The target is the DUF7668 domain-containing protein from unclassified Emticicia, and the binder is a nanobody. Residues are numbered sequentially along each chain.

Target sequence: MKKNNIEKILKKVVEYLTDGNYNLVYENDKNKRLSIAEIETAIKEYNGTISFPPNNAFDNFYDYNDESSNENFIEFNLWFDNSESDLTLSITIYETGEYSIEDIHVL

Starting nanobody: EVQLVESGGGLVQAGGSLRLSCAASGSVSNIFLMGWYRQAPGKQRVVVASIANNGLTRYSNSVKGRFTISRDNAKNTVYLQMNSLKPEDTAVYYCWLMLKSRDSYWGQGTQVTVSS

Every structure here, and every verdict on binding, is computed from how a structure prediction model scores the interface; nothing is measured, and whether any of these designs really binds is unknown.

### Round 1: position 32

Would swapping phenylalanine 32 to leucine, in the binder's CDR1, hurt its predicted grip on the target?

No, the swap is predicted to improve it, and leucine stays in the working design. Phe32 packs against the target's Tyr64, Asn65 and Phe73; Leu32 keeps the two aromatic residues and gives up Asn65. Elsewhere, the side chain of binder Asn54 gains hydrogen bonds to the backbone of target Asp63 and Asn65, while binder Ser101 and Asp103 lose their polar contacts with target Arg33. Perhaps the smaller nonpolar side chain lets the CDR2 contacts form more fully.

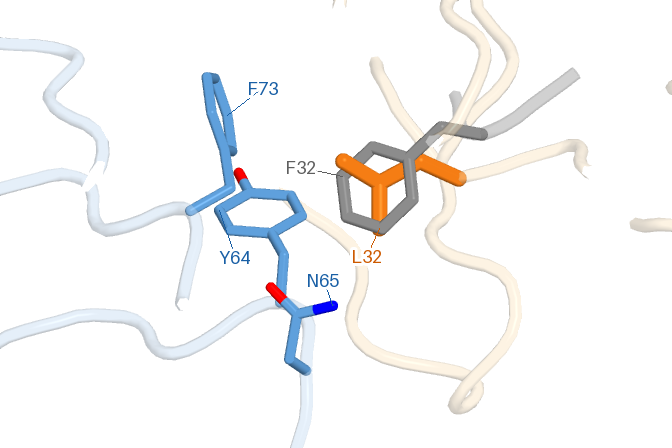
Phenylalanine 32 to leucine, with the old side chain in gray, the new one in orange and target residues Tyr64, Asn65 and Phe73 in blue. Only one of the repeated predictions is pictured each time, with dashes for its possible hydrogen bonds; the text goes by what most predictions agree on, which may be fewer bonds.

### Round 2: positions 33 and 53

Is the interaction likely to be reinforced by swapping leucine 33 to isoleucine in CDR1 and asparagine 53 to serine in CDR2?

Yes, it is likely reinforced, and both swaps carry forward. Ile33 packs on the target's Tyr64 and Phe73 just as Leu33 does, and position 53 has no steady contact with the target before or after. The contacts therefore don't explain the predicted gain, and the pair can't be split to say which swap matters.

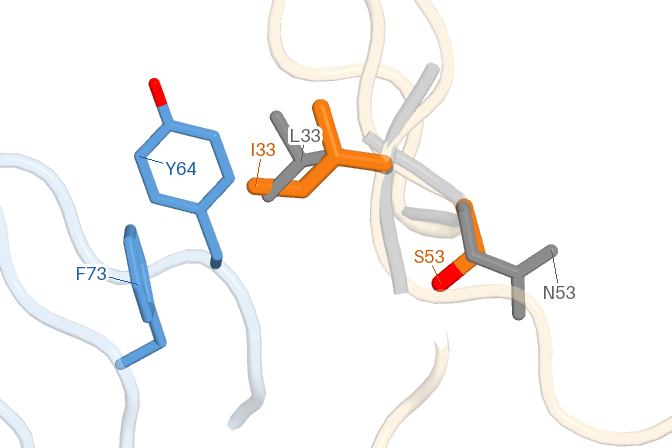
Leucine 33 to isoleucine and asparagine 53 to serine, with target residues Tyr64 and Phe73.

### Round 3: position 56

Would the binder be expected to bind better or worse after swapping leucine 56, in CDR2, to valine?

Worse, apparently, by the model's reckoning, so Leu56 stays. The leucine packs against both Tyr62 and Tyr64 of the target; the valine holds on to Tyr62 only. Valine is the shorter side chain, and the likely cost is the lost nonpolar contact with Tyr64.

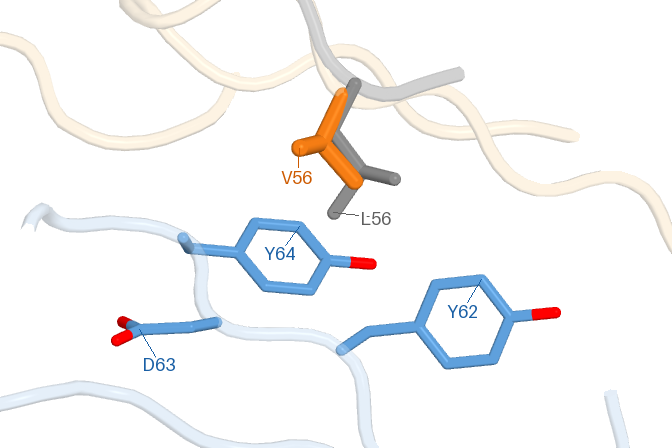
Leucine 56 to valine, with target residues Tyr62, Asp63 and Tyr64.

### Round 4: position 52

Would one anticipate the variant with alanine 52 swapped to glycine, in CDR2, to bind the target less well than the working design?

No; better binding is predicted, and Gly52 joins the working design. On paper this is a surprise. Ala52 packs on the target's Tyr64, Gly52 makes only slight contact there, and binder Asn54 loses a hydrogen bond to the backbone of that same tyrosine. The listed contacts shrink, so they don't account for the gain. One possibility is that a smaller residue relieves crowding beside Tyr64.

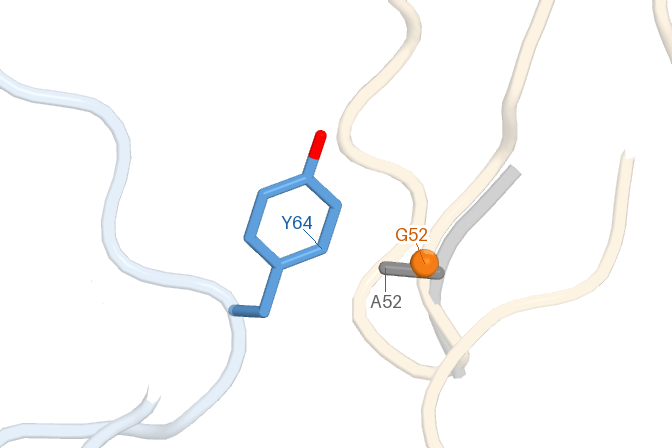
Alanine 52 to glycine, with target residue Tyr64.

### Round 5: positions 33, 56, 58 and 102

Does a set of four swaps compromise predicted binding relative to the working design: isoleucine 33 to tyrosine, leucine 56 to tryptophan, arginine 58 to tryptophan, and arginine 102 to tyrosine in CDR3?

Yes, the prediction is that it compromises binding severely, and the set is dropped. The model can no longer place the binder with confidence, so there are no new contacts to read. What is at stake is clear, though. Arg58 forms a salt bridge with target Glu75, and Arg102 forms one with target Glu102. Losing both positive charges probably contributes, but four simultaneous swaps can't be untangled.

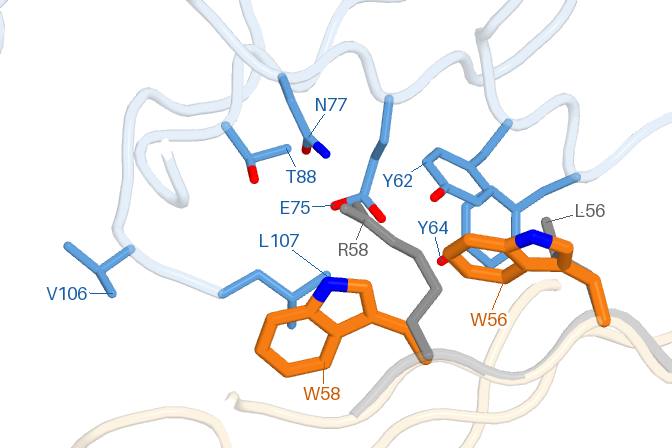
Arginine 58 to tryptophan and leucine 56 to tryptophan, laid onto the earlier design's pose, with target residues including Tyr62, Tyr64, Glu75, Asn77 and Leu107.

### Round 6: position 52 again

Briefly: glycine 52 to isoleucine, and predicted binding?

The swap impairs it badly, according to the model, and Gly52 stays. Here a single change is enough to cost the design its confident placement. Gly52 sits close to the target's Tyr64 while hardly touching it. Isoleucine is far bulkier, and the likeliest reading is that there is no room for it.

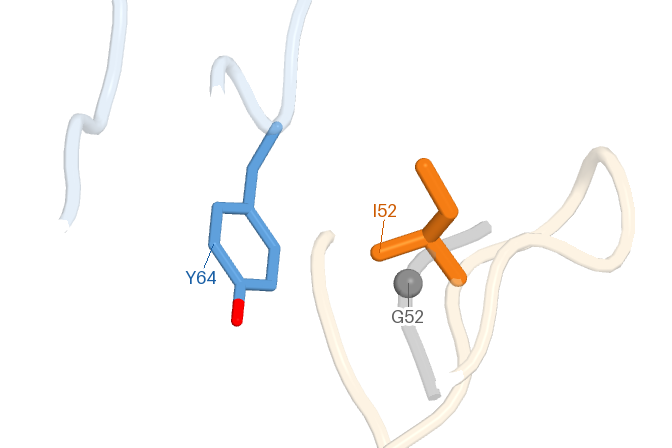
Glycine 52 to isoleucine, with target residue Tyr64.

### Round 7: positions 32, 50, 56 and 59

Would the variant with leucine 32 to histidine, serine 50 to threonine, leucine 56 to valine and tyrosine 59 to leucine hurt the binder's predicted grip on the target?

Yes, it is predicted to bind much less well, and none of the four is kept. Yet the contact list looks healthy. His32 hydrogen-bonds to target Asn65 and to the backbone of Tyr64, Thr50 hydrogen-bonds to Tyr64, and Val56 still reaches Tyr62 and Tyr64. His32 does lose its packing on Tyr64, but the contacts as a whole don't explain so large a drop. More hydrogen bonds need not mean a better predicted interface.

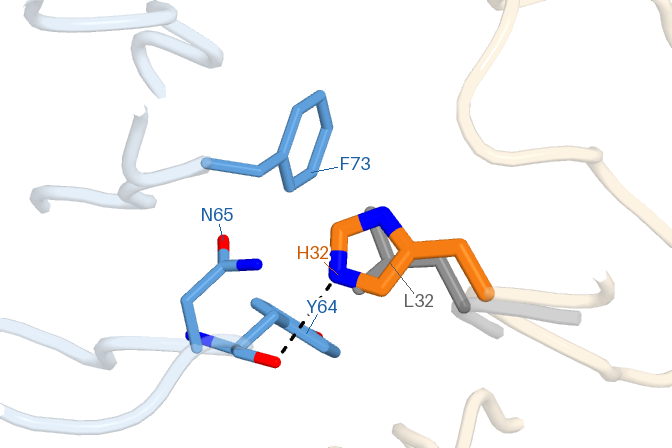
Leucine 32 to histidine, with target residues Tyr64, Asn65 and Phe73.

### Round 8: position 100

Is the interaction likely to be reinforced by swapping lysine 100, in CDR3, to glutamine?

No, it is likely left as is, and the working design keeps its lysine. Lys100 only grazes the target's Glu71, and Gln100 only grazes Asn65. With so little contact on either side of the swap, a flat prediction is unsurprising.

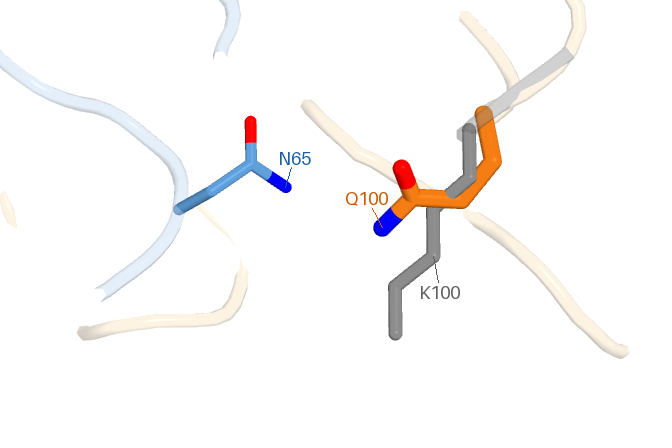
Lysine 100 to glutamine, with target residue Asn65.

### Round 9: position 104

Would the binder be expected to bind better or worse after swapping serine 104, in CDR3, to glutamine?

Neither; binding is expected to be similar, and Ser104 remains. Neither side chain makes steady contact with the target, so the longer polar glutamine has nothing evident to gain or lose.

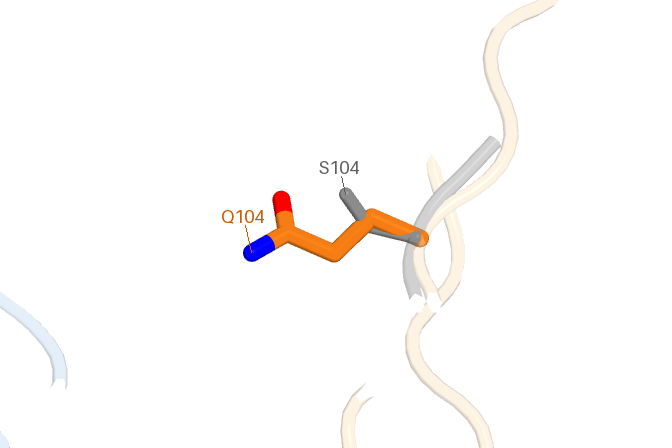
Serine 104 to glutamine, with no target residue close enough to be drawn.

### Round 10: positions 28, 50, 100 and 101

Would one anticipate the variant with valine 28 to threonine, serine 50 to leucine, lysine 100 to glutamine and serine 101 to threonine to bind the target less well than the working design?

No; stronger binding is predicted, and all four swaps carry forward. Positions 28 and 101 have no steady target contact either way. Ser50 just brushes Tyr64, whereas Leu50 packs on the target's Leu107, and Gln100 now hydrogen-bonds to Asn65. The new nonpolar pairing at Leu107 is a plausible source of the gain, especially as the glutamine alone was neutral in round 8, but no variant isolates it.

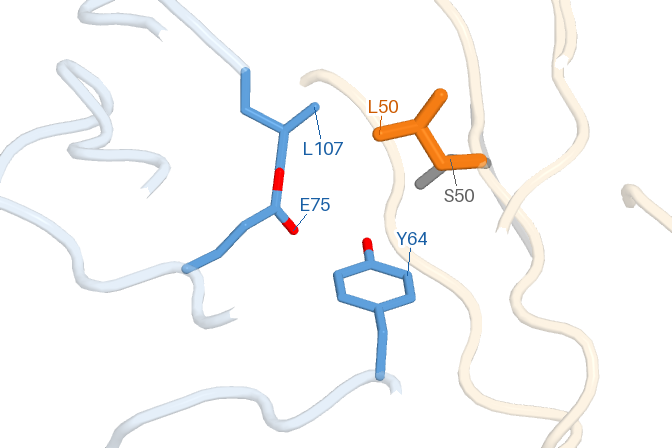
Serine 50 to leucine, with target residues Tyr64, Glu75 and Leu107.

### Round 11: positions 33, 52, 54 and 100

Does swapping isoleucine 33 to valine, glycine 52 to asparagine, asparagine 54 to serine and glutamine 100 to leucine compromise predicted binding relative to the working design?

Yes, heavily, on the model's estimate, and the working design stands. Val33 keeps its packing on Tyr64 and Phe73. Asn54, however, hydrogen-bonds through its side chain to the backbone of target Asp63, Tyr64 and Asn65, and Ser54 has no steady contact at all. Asn52 recovers just one such bond, to Tyr64. Leu100 loses the hydrogen bond to Asn65, and binder Arg102 loses its salt bridge with Glu102. Lost polar contacts probably drive the fall, though their shares are unknown.

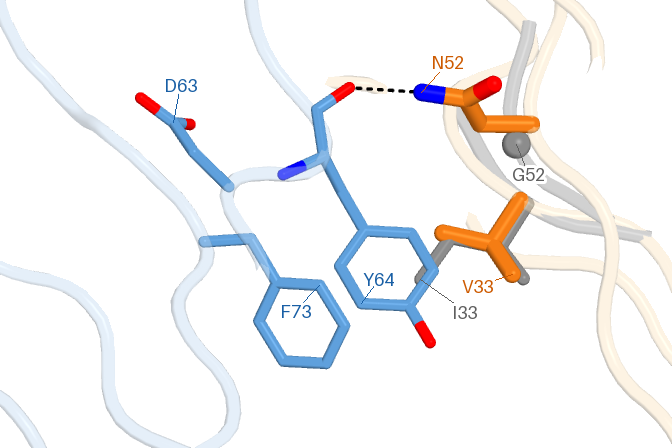
Isoleucine 33 to valine and glycine 52 to asparagine, with target residues Asp63, Tyr64 and Phe73.

### Round 12: positions 33, 54, 56 and 102

Briefly: isoleucine 33 to threonine, asparagine 54 to serine, leucine 56 to valine and arginine 102 to glutamine, and predicted binding?

Together they impair it sharply, the model suggests, and all are discarded. The predicted placement becomes unreliable. Arg102 packs on the target's Phe73, Thr92 and Glu102, hydrogen-bonds to Thr92 and pairs its charge with Glu102. Glutamine is uncharged and can't form that salt bridge, which may be part of the loss alongside the other three changes.

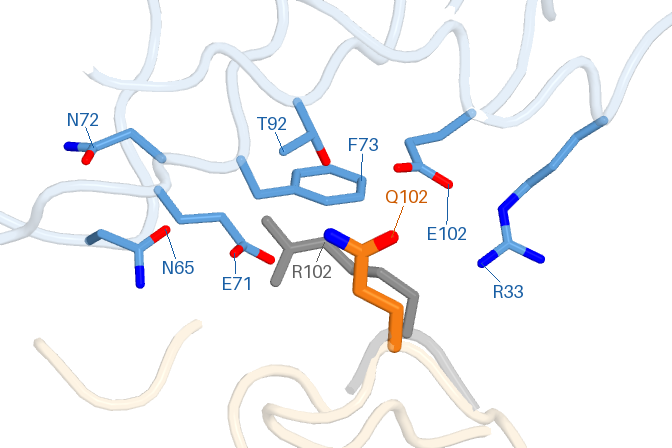
Arginine 102 to glutamine, laid onto the earlier design's pose, with target residues including Phe73, Thr92 and Glu102.

### Round 13: position 58

Would the variant with arginine 58 swapped to phenylalanine hurt the binder's predicted grip on the target?

Yes, it is predicted to do so greatly, and Arg58 stays. This swap comes alone, so the result belongs to it. Arg58 packs on target Tyr62 and Leu107, forms a salt bridge with Glu75 and hydrogen-bonds to Asn77. Phe58 keeps only Leu107, and binder Arg102 loses its salt bridge with Glu102 as well. An aromatic ring evidently can't stand in for a positive charge here, at least in the model.

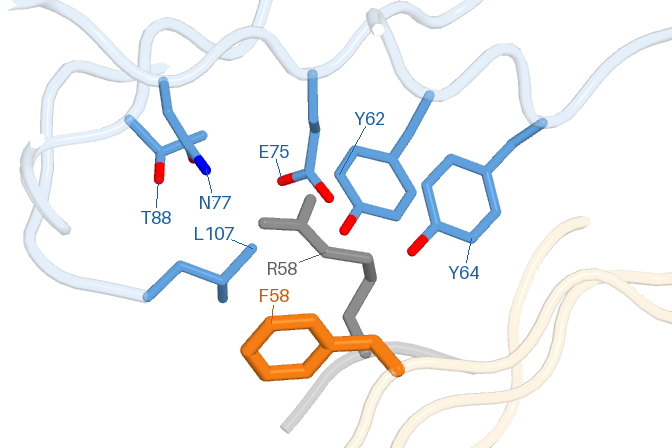
Arginine 58 to phenylalanine, with target residues including Tyr62, Glu75, Asn77 and Leu107.

### Round 14: positions 50, 54, 58 and 102

Is the interaction likely to be reinforced by leucine 50 to proline, asparagine 54 to proline, arginine 58 to leucine and arginine 102 to valine?

No, it is likely undermined, and by a wide margin; nothing is kept. The model finds no dependable placement. The set removes both arginines that pair with target glutamates, as well as the Asn54 side chain that bonds to the target's backbone. Any of these could contribute.

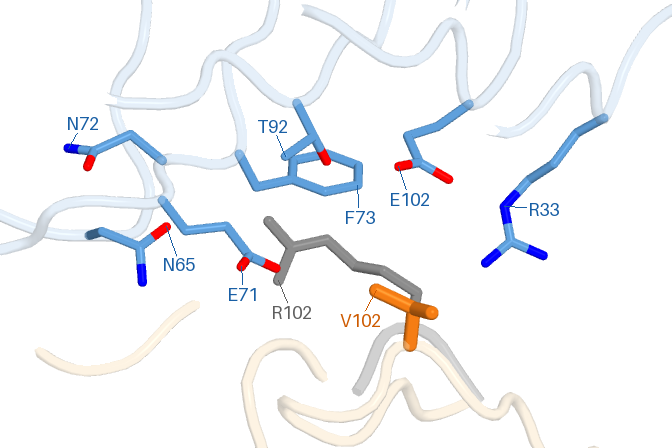
Arginine 102 to valine, laid onto the earlier design's pose, with target residues including Phe73, Thr92 and Glu102.

### Round 15: positions 52 and 98

Would the binder be expected to bind better or worse after swapping glycine 52 to phenylalanine and methionine 98, in CDR3, to threonine?

Much worse, by prediction, and the working design is unchanged. Confidence in the binder's placement is lost again. Bulk at position 52 is a likely culprit, since isoleucine alone fails there in round 6. Met98 also packs on the target's Phe73, so the smaller, more polar threonine may add to the damage.

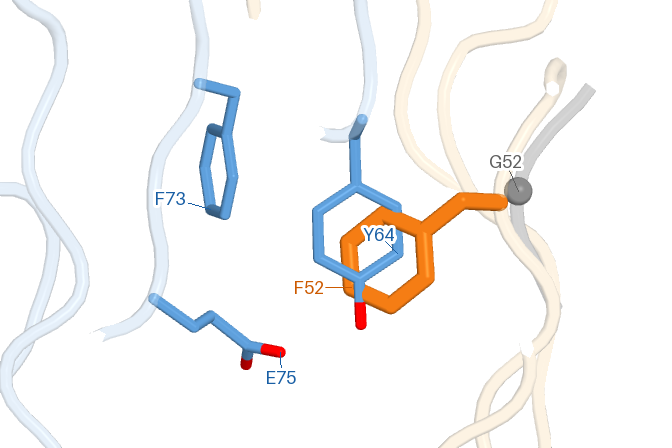
Glycine 52 to phenylalanine, laid onto the earlier design's pose, with target residues Tyr64, Phe73 and Glu75.

### Round 16: positions 33, 50, 56 and 58

Would one anticipate the variant with isoleucine 33 to threonine, leucine 50 to glutamate, leucine 56 to tryptophan and arginine 58 to serine to bind the target less well than the working design?

Yes, far weaker binding is predicted, and the set is rejected. No trustworthy placement emerges. Serine can't replace Arg58's charge opposite Glu75, and Glu50 puts a negative charge where Leu50 packs on Leu107. Both probably hurt, though the four swaps come as one.

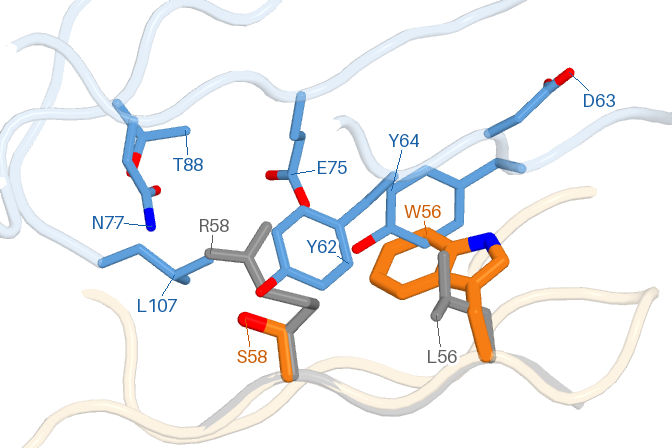
Arginine 58 to serine and leucine 56 to tryptophan, laid onto the earlier design's pose, with target residues including Tyr62, Tyr64, Glu75, Asn77 and Leu107.

### What this target wants

The best design overall is the one formed in round 10, predicted to bind far better than the starting nanobody.

Final nanobody: EVQLVESGGGLVQAGGSLRLSCAASGSTSNILIMGWYRQAPGKQRVVVALIGSNGLTRYSNSVKGRFTISRDNAKNTVYLQMNSLKPEDTAVYYCWLMLQTRDSYWGQGTQVTVSS

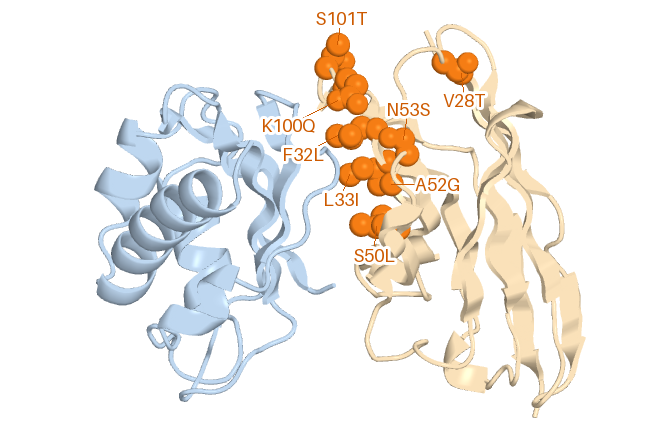
The whole final complex, with the target in pale blue, the binder in pale orange and the side chains that differ from the start as orange spheres.

The predictions favor a binder that meets the target's Tyr64 and Phe73 with mid-sized nonpolar side chains. Leucine at 32 beats phenylalanine in a direct comparison. Isoleucine at 33 does well, but only arrives with another swap. Met98 adds packing on Phe73. Leu56 should stay, since shortening it to valine is predicted to cost binding by itself.

Position 58 wants arginine, facing Glu75, Asn77, Tyr62 and Leu107; phenylalanine alone fails there. Arg102, facing Glu102 and Thr92, looks similarly valuable, but its replacements are only tried in groups. The same doubt covers Asn54, whose side chain bonds to the backbone of residues 63 to 65, and Leu50, which packs on Leu107.

Position 52 should be tiny: glycine improves on alanine, and isoleucine alone is ruinous. Positions 100 and 104 tolerate the single swaps to glutamine. Above all, the predictions advise against bulk beside Tyr64 at position 52 and against giving up the positive charge opposite Glu75.